# Fitting an antibody to the strands and loops of zebrafish TBCCD1

An exposed sheet poses a chemical problem: a binder must cover greasy side chains while supplying hydrogen-bond partners for the polar groups buried alongside them. This site on zebrafish TBCC domain-containing protein 1 (tbccd1) mixed both kinds of surface, with aromatic rings lying near threonines, glutamines and charged residues.

Target sequence: PPGSRLVLMSQVCKQTLAKDSEKLNDVNIKLHRCSEAFIYLLSPLWSVTLDKCRNSTLVLGPVRTSVHIQSCENVRVVCVAGRLTIGGSFNCTIHSLTPTRPLLLPGNASLTLGPFHTQYPTLEDHMASAGLAVVPNLWNQPLLFGV

Starting antibody Fv: VH: QVQLVQSGAEVKKPGASVKVSCKASGYTFTRYAMNWMRQAPGQGLEWMGWISPIFGITTYADKFQGRVTFTLDTSISTAYMELSRLRSDDTAVYYCARDYGFTWEFDYWGQGTLVTVSS VL: DVVMTQSPLSLPVTLGQPASISCRSSQSLVHSDGNTYLHWYLQKPGQSPQLLIYKVSNRDSGVPDRFSGSGSGTDFTLKISRVEAEDVGVYYCMQGTYYPYTFGQGTKLEIK

Predicted starting complex, target first:
């Protein structure tokens, strides 16, 4: 069933990790302590959490529910997501398409937000399957909470 | 049929720059990364880095960081490698090669471009 | 950087006889995805390199079955069961697990 599985990707270092398998459809992803990595997860995903990652680049297929970025440093994220939450993160750049206001929790510094600007061959199909095919982009309207 | 056709040989003086082109045909250009390698005369192969059409994301080997720039022109399916502040030990044959499906296997290579750096 | 060490560097072989090339890496080449991205290339005289074996043991399309690859972790071998004249050239192992991607020094195979 959608959203019932968790895939943990821990300590991916100095590697390019690319997955576009249908086996990742509608799974929850946690990326933990990855560093100096390029990570491409080009499937429609249920949720994604980045925790304690540094000096890395992530390109995500559309995420139905939420992308959480916490305690990251020098990370670039490109995503289409239902919700975007960022906390405790330094010198990170997030390019997004999200129909909700990005939520900025305490502890962030030197964040850059920008609009989603990526294409890959099956992107439109993946956006439809994630329920994000025709939605407004609120990337530039962040909401500060507890700050 | 997949082909990678590179620009012709170049002779440069130390301190100059060179830009090598690599024109792709026979496949969907935007689905594969382009890698660059070089081979000095009588020497082995050296990986210089890669560029992905997704976001124009690049990775340069540390040795070349600050001197090399990879770019793409997707409208003409062409990749470029520019190397600046040339030295005599940059004399080499430069190759482009595509990266099959993020597997880091270089299944098709360009014919090579000889760059000679001499005073 | 991962250092790739080939042996021998020069390999004279009699036609029809077997040949074996060793490749060792300075650290395990097992990727976080479980694959081992160790590849073999042949550069024939005057030509660009061509892919022979990918991910340790898989022959690329059109590569004769007299070529085989094996190994794991840090130790890898390319074997040619019976050497033919068209096999002359320089063989390179290459790792694609950790950037920067690196090649071995090359093994020059010659017919003696």

HC and LC mark the antibody's heavy and light chains, with residues numbered sequentially along each chain. All structures and binding effects here were predicted, not measured.

## The heavy-chain loops and CDR-L3

The HC S52N and F55L mutant was built from the starting design, and its predicted binding was neither stronger nor weaker. In CDR-H2, Ser52 had made no stable contact, and asparagine only grazed target Tyr40. HC Phe55 had rested against target Val59 and Thr118, whereas leucine met Tyr40 and Thr118. One hydrophobic contact may have substituted for another, and neither replacement was kept.

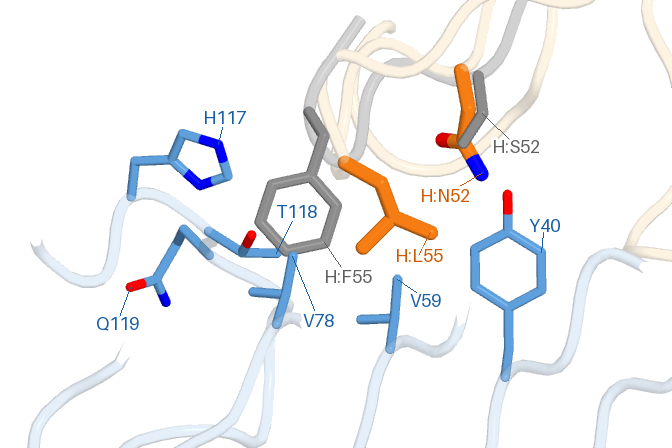
HC F55L and S52N near target Tyr40, Val59 and Thr118, with old side chains gray, new ones orange and target residues blue. The close-ups each come from a single predicted structure, whose polar contacts are dashed; the text goes by what most predictions agree on, which may be fewer bonds.

HC G101R sent predicted binding down from the starting design. This CDR-H3 glycine had no lasting target contact, and the arginine mutant could not be placed reliably. The loop may have needed glycine's small size or flexibility, and glycine stayed.

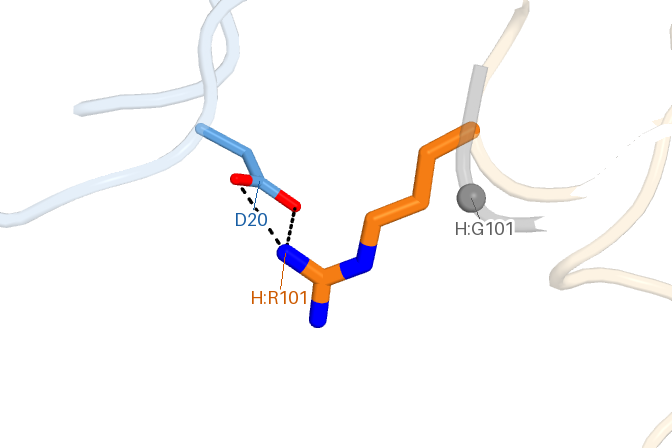
HC G101R near target Asp20.

The takeaway for LC Y98A was that modelled binding deteriorated. The CDR-L3 tyrosine had lain against target Lys14 and Gln15, a surface that alanine's methyl group probably could not cover, although no dependable model of the mutant complex emerged. Tyrosine was retained.

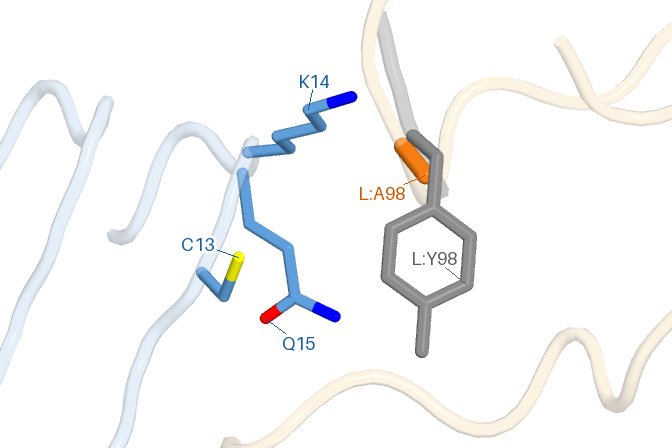
LC Y98A beside target Cys13, Lys14 and Gln15.

For HC I54R, predicted binding moved in neither direction. The CDR-H2 isoleucine had touched target Tyr120, and the longer arginine also reached Gln119 and Pro121. However, HC Arg31 lost target Pro121 and HC Trp50 lost target Tyr40, perhaps cancelling the gain. The starting design stood.

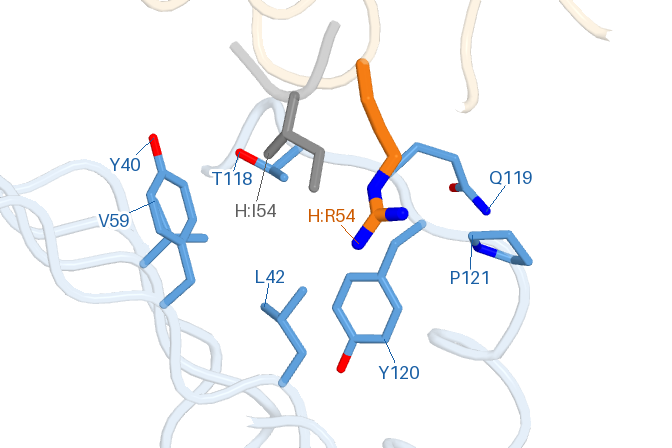
HC I54R near target Gln119, Tyr120 and Pro121.

Mutant HC T103K showed increased computed affinity and became the best design so far. Neither threonine nor lysine at this CDR-H3 position made a stable target contact. Elsewhere, LC Tyr99 gained a hydrogen bond to target Thr16, while HC Trp50 left target Tyr40. The benefit was presumably indirect, through loop shape or charge.

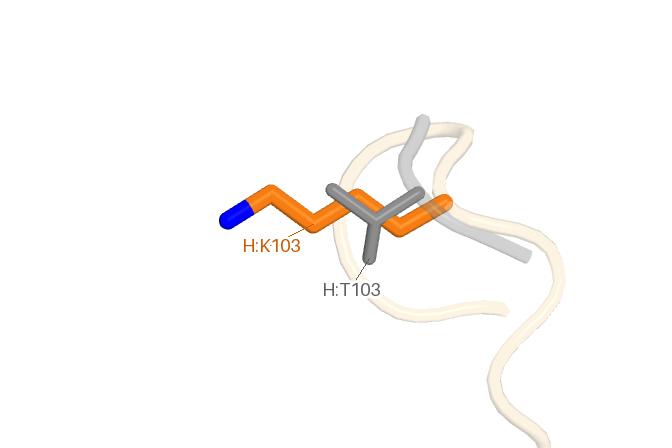
HC T103K, with no target residue close enough to draw.

## The light-chain loops and their heavy-chain partners

Built from this new design, the HC I54H and LC Y98F mutant was the weaker predicted binder and was dropped. HC Ile54, by now against target Tyr40, gave way to a histidine that touched target Thr118 and Gln119 and hydrogen-bonded to the latter's backbone. LC Phe98 preserved the contact with target Gln15, but HC Ile57 lost target Thr57. Lost packing may have outweighed the new bond, though neither replacement was tested alone.

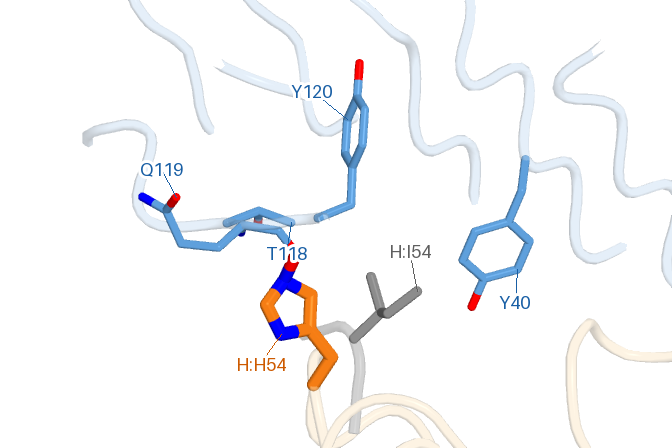
HC I54H among target Tyr40, Thr118, Gln119 and Tyr120.

HC K103T with LC S32T and Y101W brought predicted binding down and was discarded. In CDR-L1, Thr32 kept serine's hydrogen bond to target Gln15 and added contact with Val12. LC Trp101, like the tyrosine before it, only brushed the target. HC position 103 remained out of contact, but HC Phe102 lost target Ala18 and Tyr40. That loss, or giving up the helpful lysine, could have contributed.

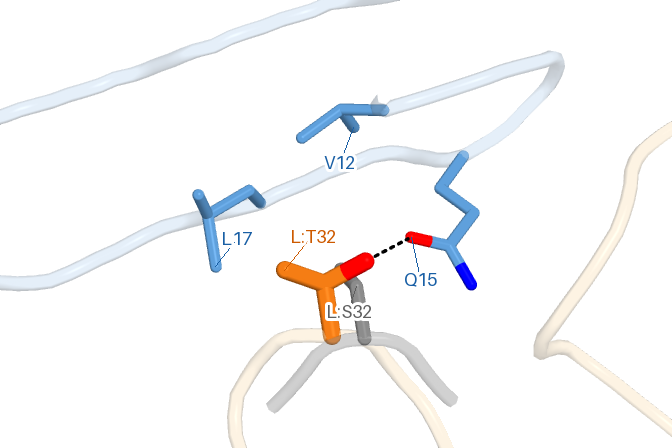
LC S32T beside target Val12, Gln15 and Leu17.

The upshot of HC R31Y and W104N with LC S32K was that expected binding held steady. In CDR-H1, tyrosine covered target Pro121 as arginine had, while HC Asn104 gave up tryptophan's contact with target Thr16. LC Lys32 traded the hydrogen bond to target Gln15 for one to the Ser10 backbone and touched Val12. Gains and losses may have balanced, and none of the three was kept.

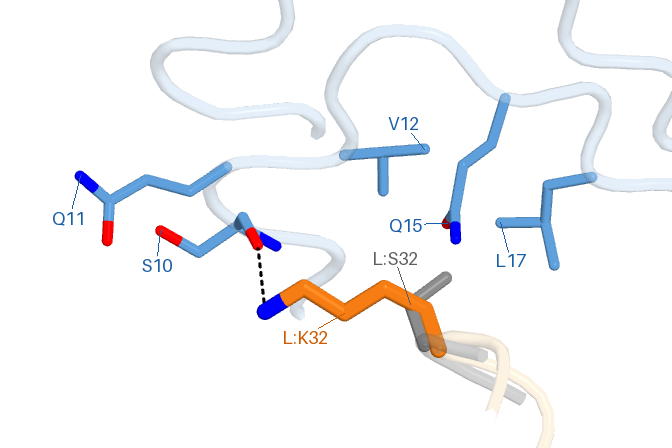
LC S32K near target Ser10, Val12 and Gln15.

For HC T59K and K103T with LC N35K, the direction of predicted binding was upward, making this the best design so far. In CDR-H2, Lys59 lay against target Phe38, as threonine had. HC position 103 and LC position 35, in CDR-L1, had no persistent contact before or after. Lysine's long hydrocarbon stem can suit an aromatic face, but the contacts did not explain the gain.

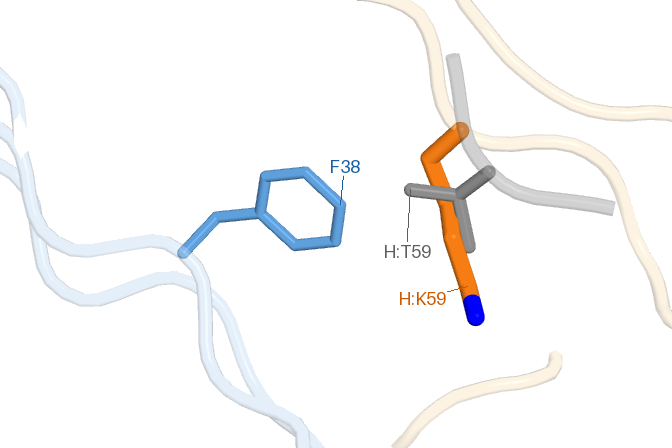
HC T59K beside target Phe38.

The mutant carrying HC K59N and LC D33W had decreased computed affinity and was set aside. In CDR-L1, Asp33 had skimmed target Leu17 and Lys19, whereas tryptophan pressed against both and Met9. HC Asn59 still met target Phe38. Despite a new salt bridge between HC Arg31 and target Asp20, CDR-H2 packing shifted and LC Thr97 lost its backbone hydrogen bond to target Gln15, suggesting a disturbed fit.

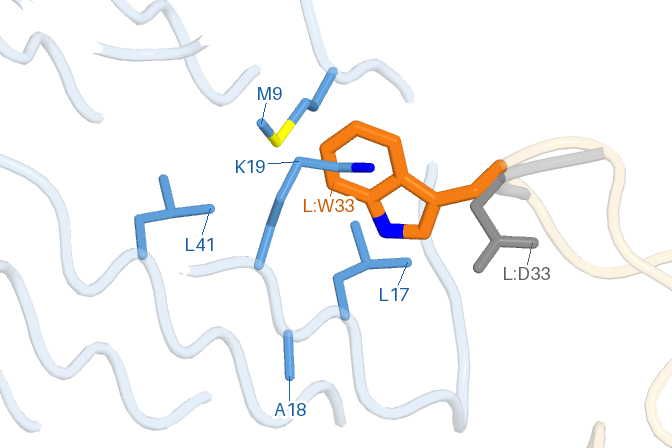
LC D33W near target Met9, Leu17 and Lys19.

## CDR-H2 at target Phe38 and Tyr40

The HC T58E mutant, made from the best design so far, was predicted to bind about equally and was not adopted. Threonine had grazed target Phe38, and glutamate grazed Arg76 as well. The opposite charges formed no salt bridge, perhaps because this position lay too far out.

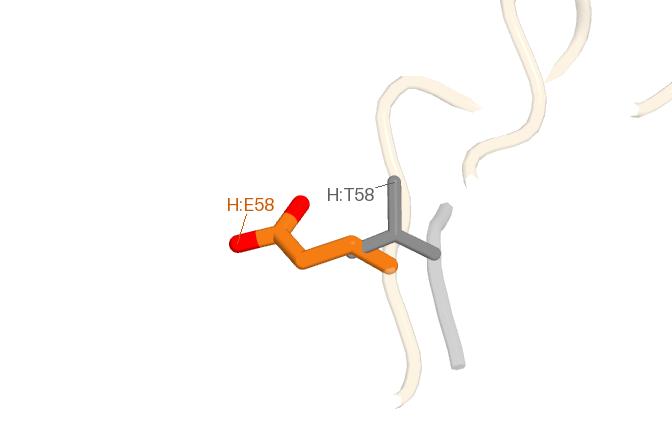
HC T58E, shown without any target residue.

HC I57T with K59R took modelled binding down, so the pair was rejected. HC Ile57 had covered target Phe38, Tyr40 and Thr57, and the smaller, polar threonine exchanged this packing for a hydrogen bond to Tyr40. HC Arg59 stayed against target Phe38, while HC Ile54 lost target Tyr40 and LC Thr97 lost its bond to target Gln15. The cost could not be assigned to either replacement.

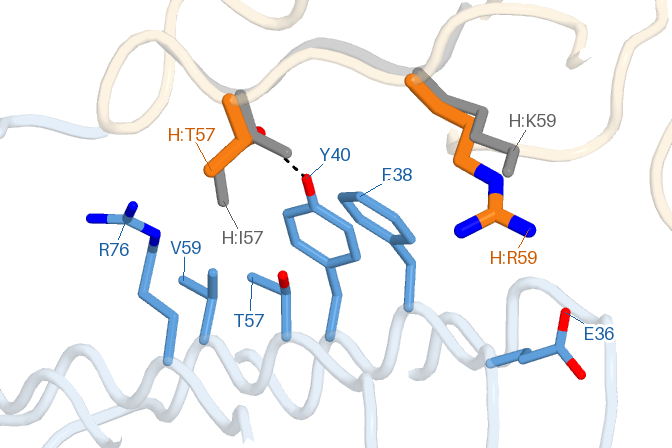
HC I57T and K59R near target Phe38, Tyr40 and Thr57.

The takeaway for HC I57T with T103K was that predicted binding improved slightly, and both were carried forward. HC Thr57 again traded packing for the hydrogen bond to target Tyr40, while HC position 103 stayed out of contact. Since the previous mutant shared I57T, the accompanying replacement apparently tipped the balance.

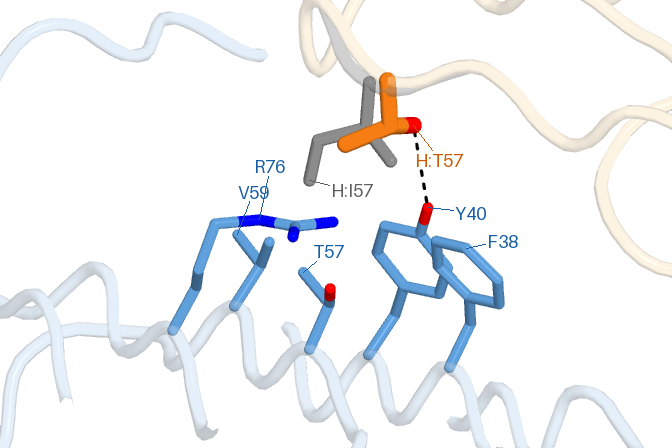
HC I57T near target Phe38, Tyr40 and Thr57.

For HC T57V, predicted binding probably moved downward, and threonine stayed. Valine has nearly the same shape but carries a methyl in place of the hydroxyl. It touched target Phe38, Thr57 and Arg76 but could not hydrogen-bond to Tyr40, suggesting that the bond was worth more than the packing in this design.

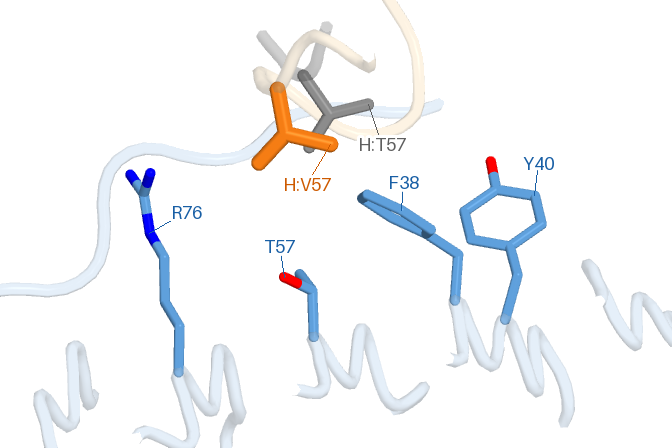
HC T57V among target Phe38, Tyr40, Thr57 and Arg76.

## The aromatic contacts and the heavy-chain rim

The mutant combining HC W50M, I54M and W104S with LC H31W had greatly decreased predicted affinity and was discarded. HC Trp50 had covered target Phe38, HC Trp104 had covered target Thr16, and HC Ile54 had made only glancing contacts. LC His31 had lain against target Gln15 and Leu17 while hydrogen-bonding to the Thr16 backbone. Changing several fitted rings at once plausibly spoiled the interface, but the mutant's placement was too uncertain to show how.

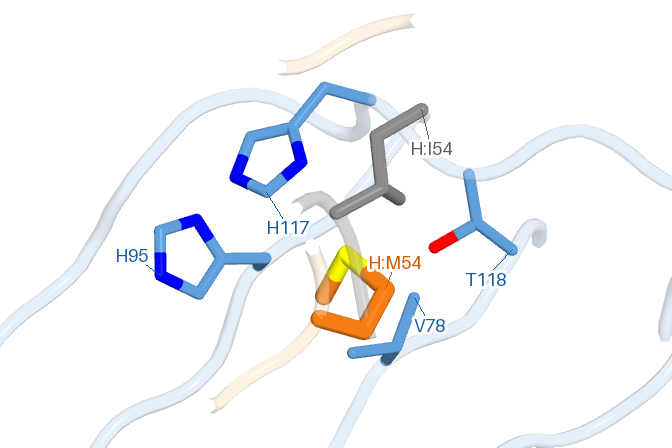
HC I54M near target Val78, His95, His117 and Thr118, with the old binder laid onto the new pose.

The HC A33V, T58E and K103R mutant was built from the best design so far and was computed to bind neither more nor less tightly. HC positions 33, in CDR-H1, and 103 remained without stable contacts, and HC Glu58 merely brushed target Phe38, as threonine had. Such peripheral positions may explain the tolerance, although LC Ser32 lost a backbone hydrogen bond to target Gln15. The set was not kept.

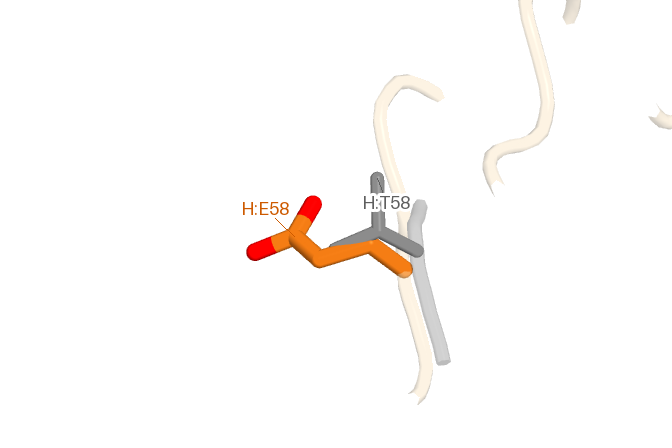
HC T58E, with no target residue near enough to show.

HC A33V, S52N and T58E left predicted binding flat and the best design so far unchanged. Unlike serine, HC Asn52 hydrogen-bonded to target Tyr40, while the other replacements added no contact and HC Arg31 lost target Pro121. A new hydrogen bond may do little more than repay the cost of displacing water.

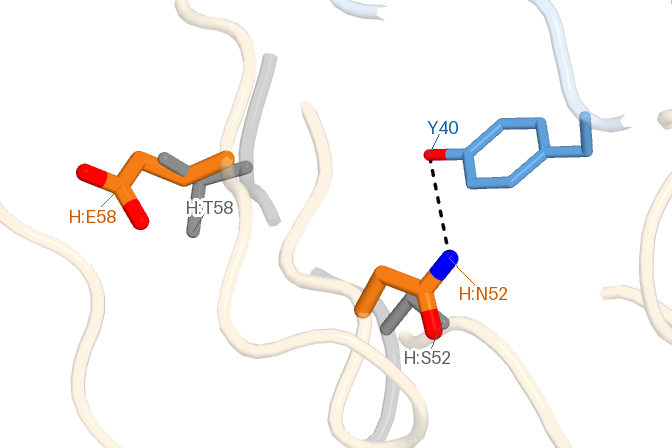
HC S52N and T58E with target Tyr40.

For HC T30S, A33V, G56D and T58D, predicted binding moved upward, and all were kept. The two CDR-H1 positions lacked stable contacts before and after, and HC position 58 still only skimmed target Phe38. Where glycine had made no lasting contact, HC Asp56 hydrogen-bonded through its backbone to target Arg76. Added negative charge may also have suited that arginine, but no single replacement could be credited.

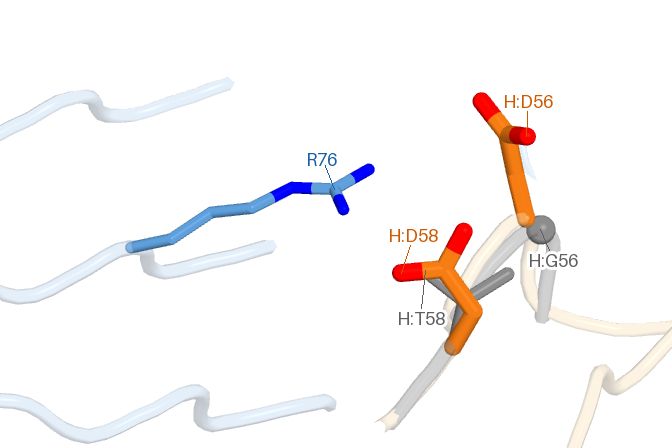
HC G56D and T58D with target Arg76.

## The whole interface

The best design overall carried HC T30S, A33V, G56D, I57T, T58D, T59K and T103K, plus LC N35K. It was predicted to bind far better than the start, with moderate confidence in the modelled interface.

Final sequence: VH: QVQLVQSGAEVKKPGASVKVSCKASGYTFSRYVMNWMRQAPGQGLEWMGWISPIFDTDKYADKFQGRVTFTLDTSISTAYMELSRLRSDDTAVYYCARDYGFKWEFDYWGQGTLVTVSS VL: DVVMTQSPLSLPVTLGQPASISCRSSQSLVHSDGKTYLHWYLQKPGQSPQLLIYKVSNRDSGVPDRFSGSGSGTDFTLKISRVEAEDVGVYYCMQGTYYPYTFGQGTKLEIK

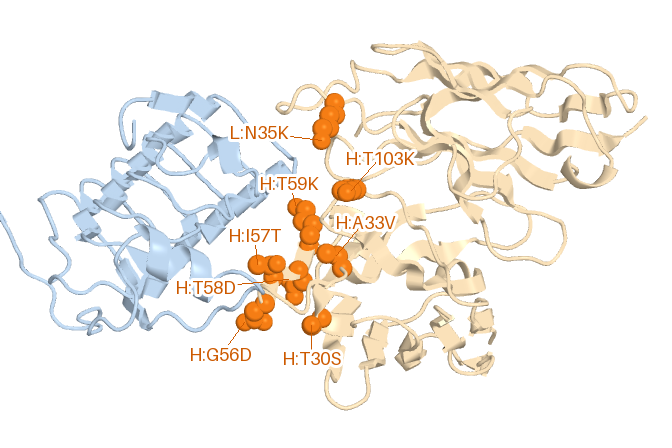
The final complex, with the target pale blue, the binder pale orange and side chains that differ from the start as orange spheres.

Along target Lys14 to Ala18, the predictions favored keeping the rings of LC His31, Tyr98 and Tyr99 and HC Phe102 and Trp104, supported by hydrogen bonds from LC His31, Ser32, Thr97 and Tyr99. Around target Phe38 and Tyr40, they favored packing from HC Trp50, Phe55 and Lys59, probably with a small hydroxyl-bearing residue at HC position 57. Lysine was favored at HC position 103 despite its lack of contact, whereas HC Lys59, LC Lys35 and the CDR-H2 aspartates were supported only in combinations.

The predictions argued against arginine at HC position 101, removing the ring at LC position 98, and replacing several contacting aromatics together. They also gave little reason to seek new contacts at the rim at the expense of existing packing and hydrogen bonds.